Fitting a nanobody to the S4 domain of a tyrosine--tRNA ligase

A binder at this site has to satisfy the backbone hydrogen bonds of an exposed strand while covering aromatic and aliphatic side chains bordered by charges. The target is the S4 RNA-binding domain of tyrosine--tRNA ligase from Lactobacillus acidophilus, and the binder is a nanobody. All structures and binding effects here are computed, not observed.

Target sequence: KNIVDFLVDTKIEPSKRQAREDVKNGAIYVNGDREQSVDFEVDPSSAFDGKYVIIRKGKRKYTLVTI

Starting nanobody: QVQLQESGGGLVQAGGSLTLSCAVSGLTGKNNVMGWFRQAPGKEREFVAAILSNKDPAYYTDSVKGRFTISRDNAKNTVFLQMNSLKPEDTAVYYCAAVELSPRQTIQLSGDMEYWGQGTQVTVSS

Structure prediction before any mutation:
């Protein structure tokens, strides 16, 4: 699933526009890695232990998404 | 009822080490997240570290990476935070917290933890 769609579908971002901006600006980390490509694919099968993905937004907002 | 009890806090000099423990009782689900949070005076409670059921990965806020290690003993329902190379900025009340997981759930770790301990004070003197 595309990272922009993932962020909006999980309510981590309020809109696709905001999600693209935050990814490009380096505010989004997926499982600890900064992701700045709006084409990045979040794949649940590549998640830790296959059950979850952790998204960090900014310095302090950590969100866990379960599959 | 779920209860969390922290221990191991205290006063330590900068550069020193402490180990925090959190004993958990009453969790009924097999899938849960446990973590440590801290709150310095006048500041919001912030995420420090989290660990899922019984294995890696562990997650850390940037300011503690390489210095703190979270670990978990599921047989004893206990989570630990090993804190090394402590700095005065680490001074805070440290809270253990837990949330039980279900499929297709979104959990904000800063605000959605279900169960909290009472906290243990860690003070790092210069």

Numbering is sequential along each chain rather than by an antibody scheme. Target residues are labelled as such; all others belong to the binder. At the start, CDR3 pairs with the backbone of target Y62, L64 and T66, while CDR2 rests against target Y52, I54 and L64. Each candidate is made from, and compared with, the working design, meaning the best so far.

For P57D, the predicted outcome is no change in affinity. The CDR2 proline lies against target Y52, whereas aspartate leans on target F48. Trading one aromatic neighbour for another brings no evident benefit, and proline stays.

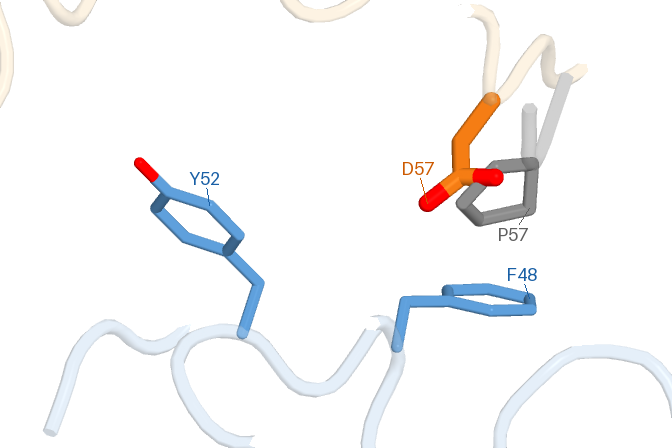
P57D near target F48 and Y52, with the old side chain gray, the new one orange and target residues blue. Throughout, dashed lines are the polar contacts of just the one model drawn; the text goes by what most predictions agree on, which may be fewer bonds.

With I107Y, the computed binding outlook is positive. This CDR3 position keeps its backbone pairing with target L64, but its packing shifts from that leucine to target T66. N31 and L101 also engage target Y52, so the benefit may be spread across the interface, despite D56 nearing the like charge of target D49. The change enters the working design.

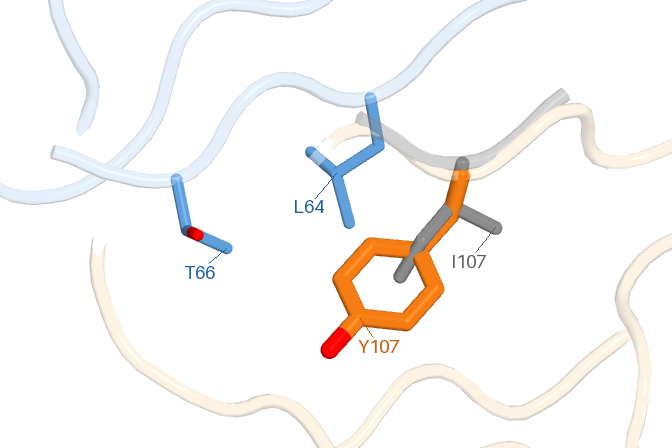
I107Y with target L64 and T66.

Carrying L52F, the nanobody is predicted to bind about as well as the working design. In CDR2, leucine here meets target Y52, and phenylalanine also reaches target I54 and L64. The wider coverage comes with mixed shifts in polar contacts elsewhere and no clear net gain, so leucine remains.

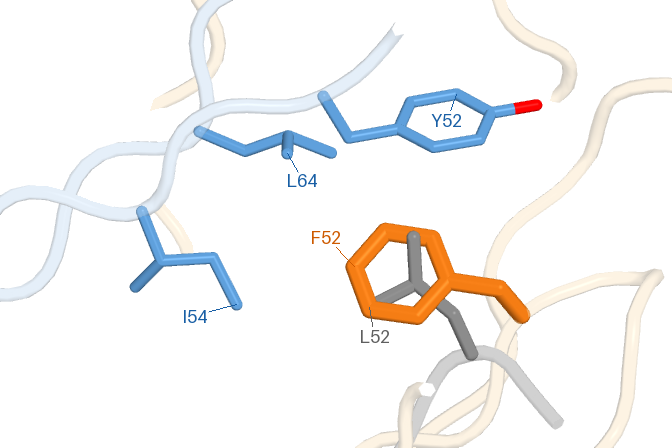
L52F with target Y52, I54 and L64.

The models class Q105W as strongly affinity-reducing. Glutamine's backbone hydrogen-bonds to target T66, and with tryptophan no reliable bound arrangement emerges. The bulky indole may not fit this stretch of CDR3, though there is no trustworthy structure to check. Glutamine is kept.

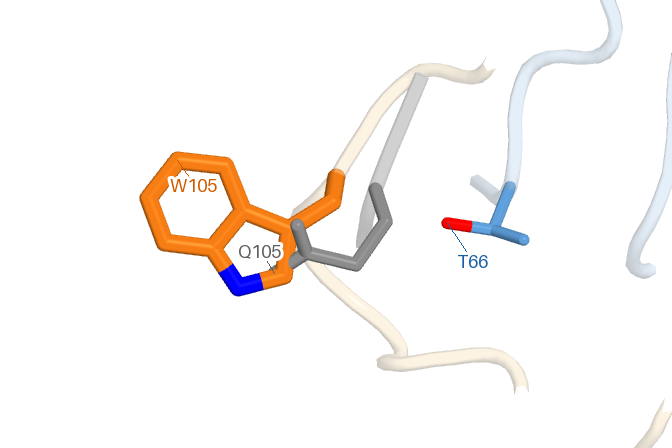
Q105W beside target T66.

Binding after N54S+P57Y is predicted to be stronger. In CDR2, N54 has no stable partner, and serine only grazes target D49 and Y52. Tyrosine takes over the contact that proline now makes with target F48, offering a broader surface, and D56 no longer crowds target D49. Either change could be responsible, and both are carried forward.

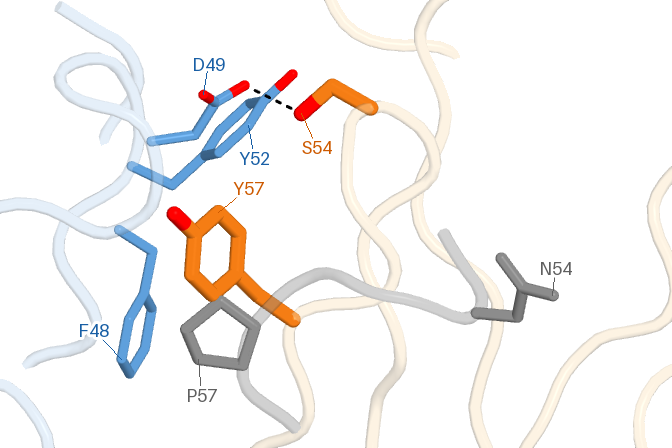
N54S+P57Y with target F48, D49 and Y52, the old binder overlaid on the new pose.

For the reversion Y107I, the predicted outcome is a loss of affinity. Backbone pairing with target L64 survives, but isoleucine lacks the packing that tyrosine now has there. New contacts from S54 and K55 to target D49 apparently do not compensate, and tyrosine stays.

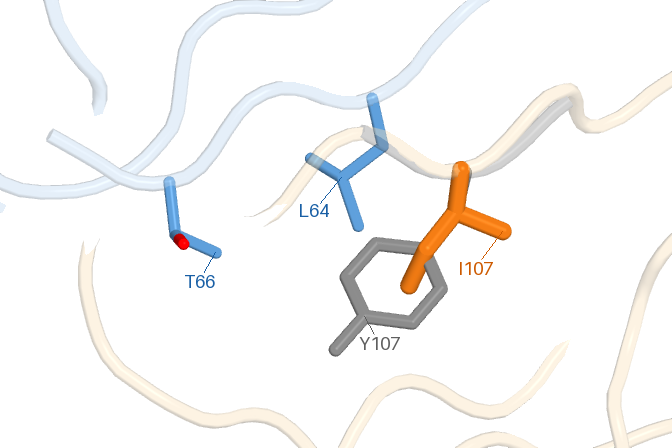
Y107I with target L64 and T66.

Y59G has a negative binding outlook in the models. The CDR2 tyrosine covers target N31, F48 and I54, and glycine has no side chain to do so. Y57 picks up target I54, but probably cannot replace the missing ring. The change is dropped.

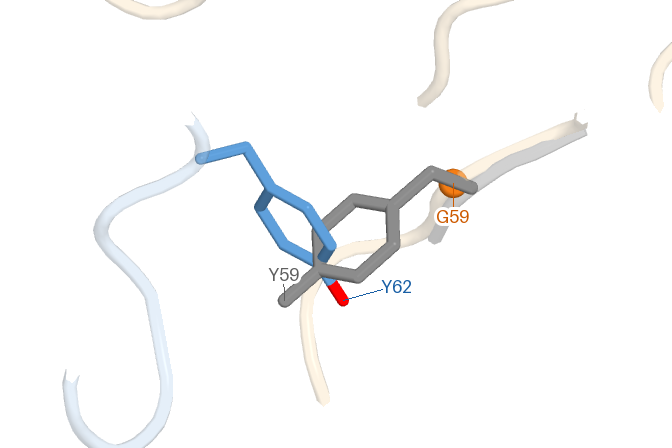
Y59G near target Y62, the old binder overlaid on the new pose.

Carrying L52F+T106V+Y107I+G111E, the nanobody is expected to bind more strongly. F52 adds target I54 to leucine's contacts with target Y52 and L64. In CDR3, T106 only brushes the target, while valine, with a methyl in place of the hydroxyl, settles against target T10 and V65. I107 holds target L64 as tyrosine did, and neither residue at 111 makes a lasting contact. Earlier, L52F alone looked neutral and Y107I unfavorable, so V106 is a plausible contributor, but it is never tested alone. All four changes join the working design.

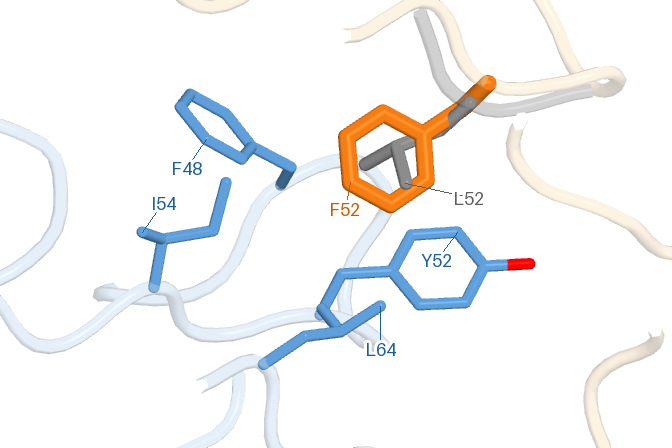
L52F, one of the combined changes, with target F48, Y52, I54 and L64.

P103G is classed computationally as affinity-reducing. The CDR3 proline only skims target T66 and I67, yet with glycine, S102 and R104 lose hydrogen bonds to target T66. Proline's rigid ring probably holds its neighbours in position, and it is retained.

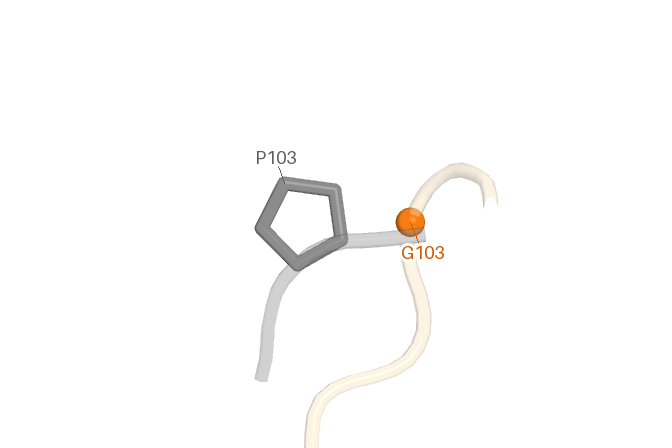
P103G, with the old binder overlaid on the new pose.

Predicted binding after N32D is about the same. Neither side chain at this CDR1 position keeps a contact with the target, so the added charge has no obvious partner. Asparagine stays.

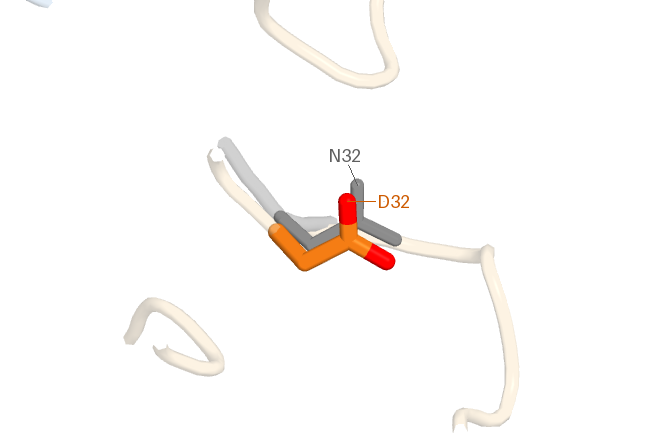
N32D, with no target residue close enough to show.

For L101D, the predicted outcome is a loss of affinity. The CDR3 leucine rests on target Y52 and T66. Aspartate hydrogen-bonds to both and forms a salt bridge with target K51, but N31, S102 and R104 lose hydrogen bonds of their own. The new bonds may not repay those losses and the cost of stripping water from a carboxylate. Leucine is kept.

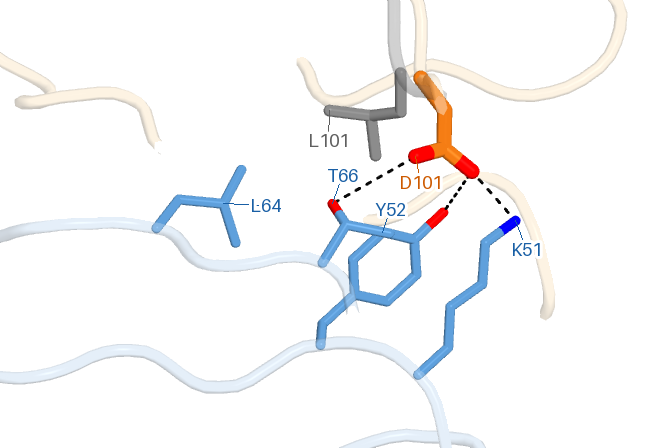
L101D with target K51, Y52, L64 and T66.

With S54Y+Y57G, the computed binding outlook is sharply negative. S54 lightly contacts target D49 and Y57 lies against target F48 and D49, whereas neither replacement holds on to the target. A ring at 54 apparently cannot stand in for one at 57, although the two effects cannot be separated. Both changes are discarded.

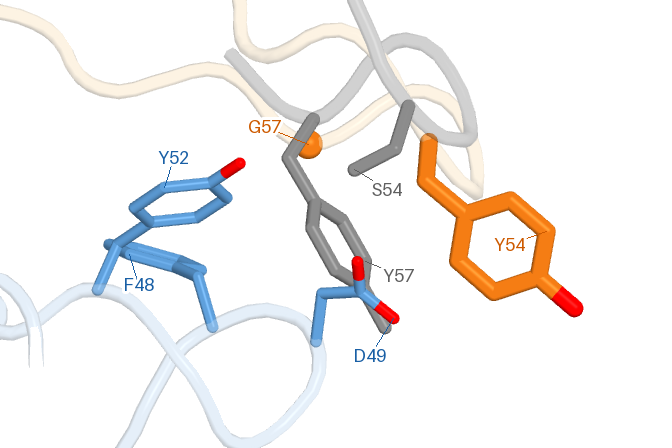
S54Y+Y57G with target F48, D49 and Y52.

Carrying F52N, the nanobody is predicted to be a far weaker binder. Asparagine still meets target Y52 and hydrogen-bonds to target D49, but gives up phenylalanine's hold on target I54 and L64. N31, Y57 and Y59 lose contacts too. Since leucine and phenylalanine both serve here, nonpolar bulk seems to be what matters. F52 remains.

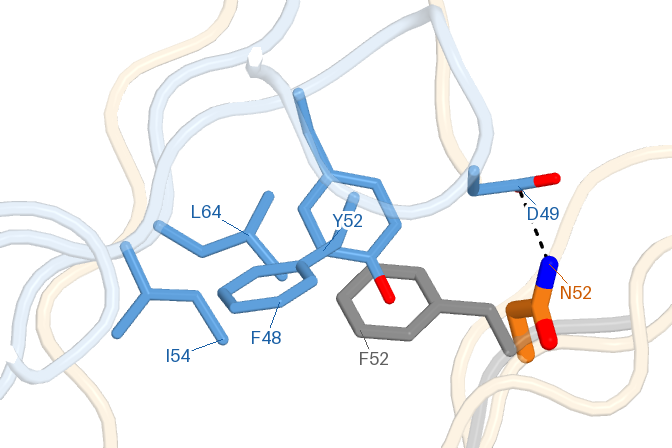
F52N with target F48, D49, Y52, I54 and L64.

The models class Y59L as affinity-reducing. Leucine keeps target I54 and Y62 but loses tyrosine's contacts with target N31, G32 and F48, including a hydrogen bond to that glycine's backbone. Together with Y59G, this suggests that the position needs tyrosine's reach and perhaps its hydroxyl, so it stays.

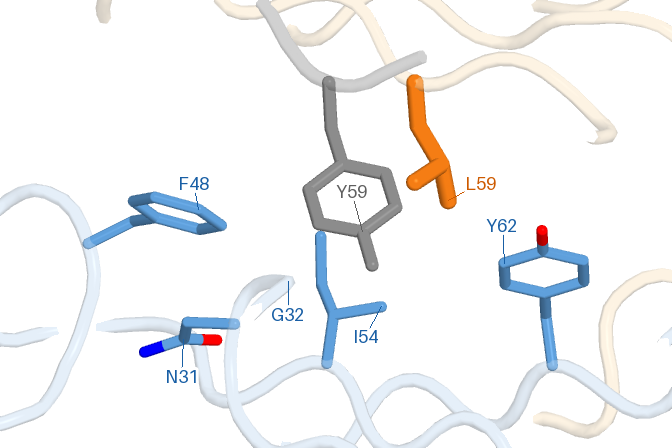
Y59L with target N31, G32, F48, I54 and Y62.

Binding after F52D+K55F+L101T+L109Y is predicted to be much weaker, and no dependable complex emerges. K55 has no firm partner beforehand, but F52 and L101 supply nonpolar packing, and L109 in CDR3 covers target Y62 and L64. A charge at 52 is a likely liability given F52N, but no single change can be blamed. None is kept.

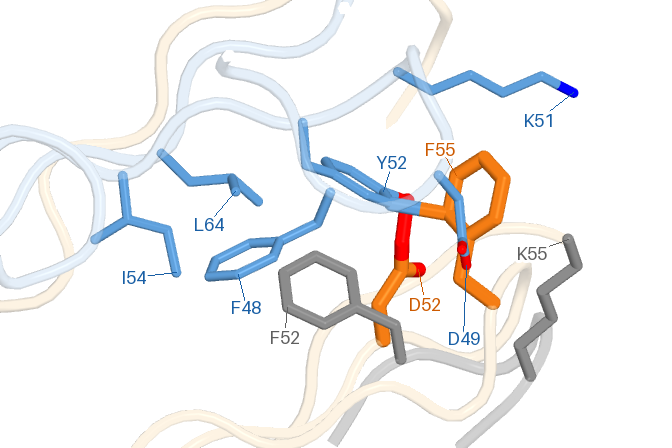
F52D+K55F, part of the combined changes, with target F48, D49, K51, Y52, I54 and L64.

For K55G, the predicted outcome is no change in affinity. Neither lysine nor glycine engages the target consistently from this CDR2 position, so little seems to be at stake. Lysine remains.

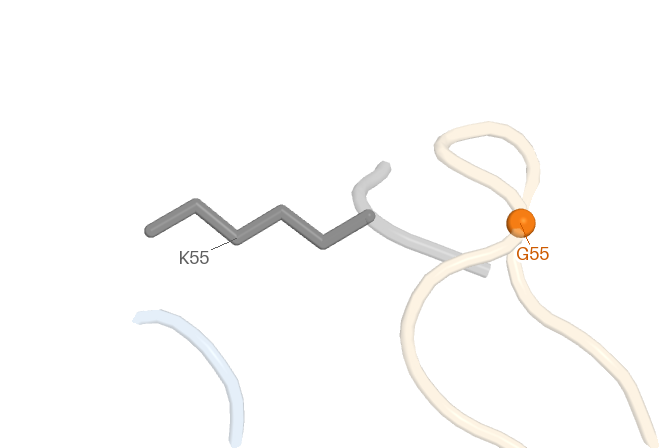
K55G, with the old binder overlaid on the new pose.

S102Y has a positive binding outlook in the models. Serine and tyrosine make the same backbone hydrogen bond from CDR3 to target T66, so the contacts do not explain the gain. Y102 enters the working design.

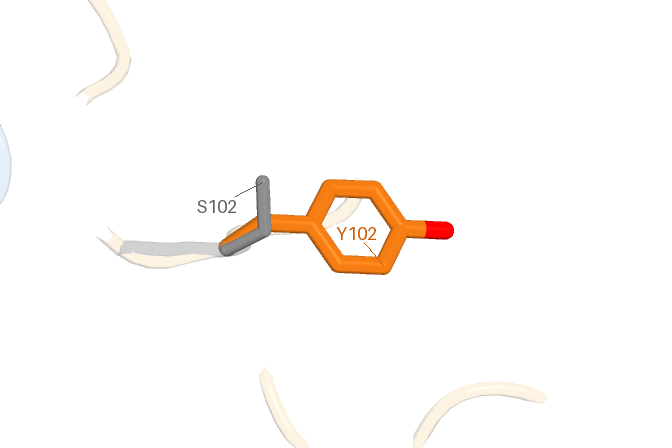
S102Y, with no target residue close enough to show.

Carrying K55G on this updated design, the nanobody is expected to bind no differently. Lysine now forms a salt bridge with target D49, which glycine removes without clear penalty. Water may compete well for these charges, leaving the pair worth little. Lysine again stays.

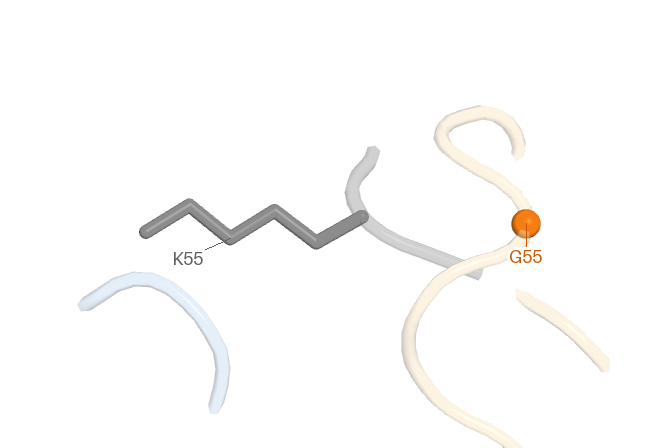
K55G in the Y102 background, the old binder overlaid on the new pose.

N31I is classed computationally as affinity-reducing. The CDR1 asparagine hydrogen-bonds to target Y52, which isoleucine's side chain cannot do, and the replacement finds no other partner. L101 also slips from that tyrosine toward target L64 and T66. The amide may help organize this corner, and it is retained.

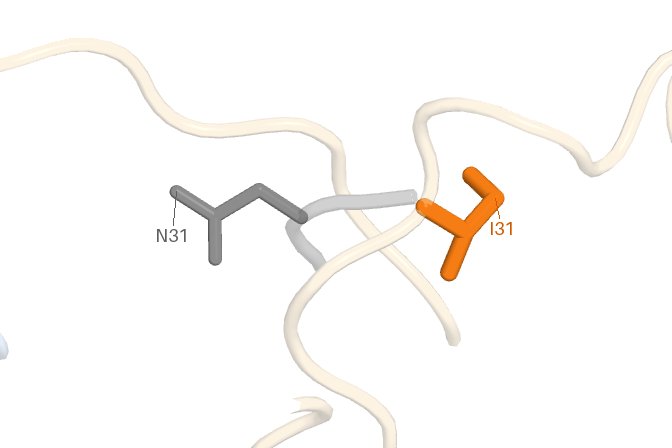
N31I, with the old binder overlaid on the new pose.

The best design overall carries L52F+N54S+P57Y+S102Y+T106V+G111E, with isoleucine back at 107. It is predicted to bind far better than the starting nanobody, through a confidently modelled interface.

Final sequence: QVQLQESGGGLVQAGGSLTLSCAVSGLTGKNNVMGWFRQAPGKEREFVAAIFSSKDYAYYTDSVKGRFTISRDNAKNTVFLQMNSLKPEDTAVYYCAAVELYPRQVIQLSEDMEYWGQGTQVTVSS

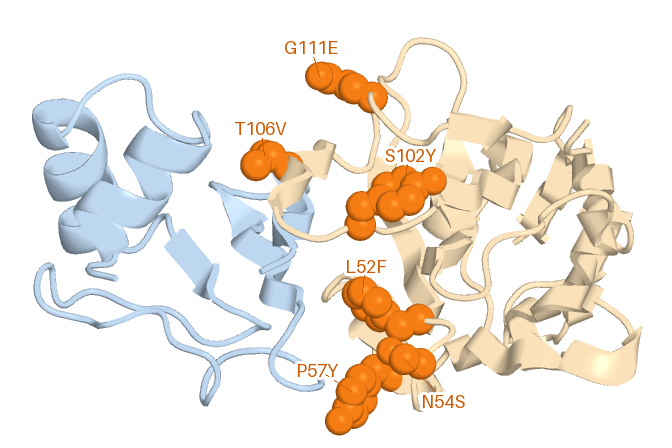
The final complex, with the target pale blue, the binder pale orange and side chains that differ from the start as orange spheres.

Against this target, the predictions favor a CDR3 whose backbone pairs with target Y62, L64 and T66, supported by proline at 103 and leucine at 101. Tyrosine is preferred at 102 for unclear reasons, and the choice of tyrosine or isoleucine at 107 may depend on its surroundings. In CDR2, they favor a large nonpolar residue at 52 and tyrosine at 59 over the patch around target F48, Y52 and I54, with a hydrogen bond from N31 in CDR1 to target Y52. S54, Y57 and V106 belong to favorable combinations without being credited individually.

The models disfavor small polar residues at 52, aspartate at 101, tryptophan at 105, isoleucine at 31, glycine at 103 and smaller side chains at 59. Positions 32 and 55 tolerate the changes tried, and a salt bridge is not predicted to be worth sacrificing packing or backbone hydrogen bonds.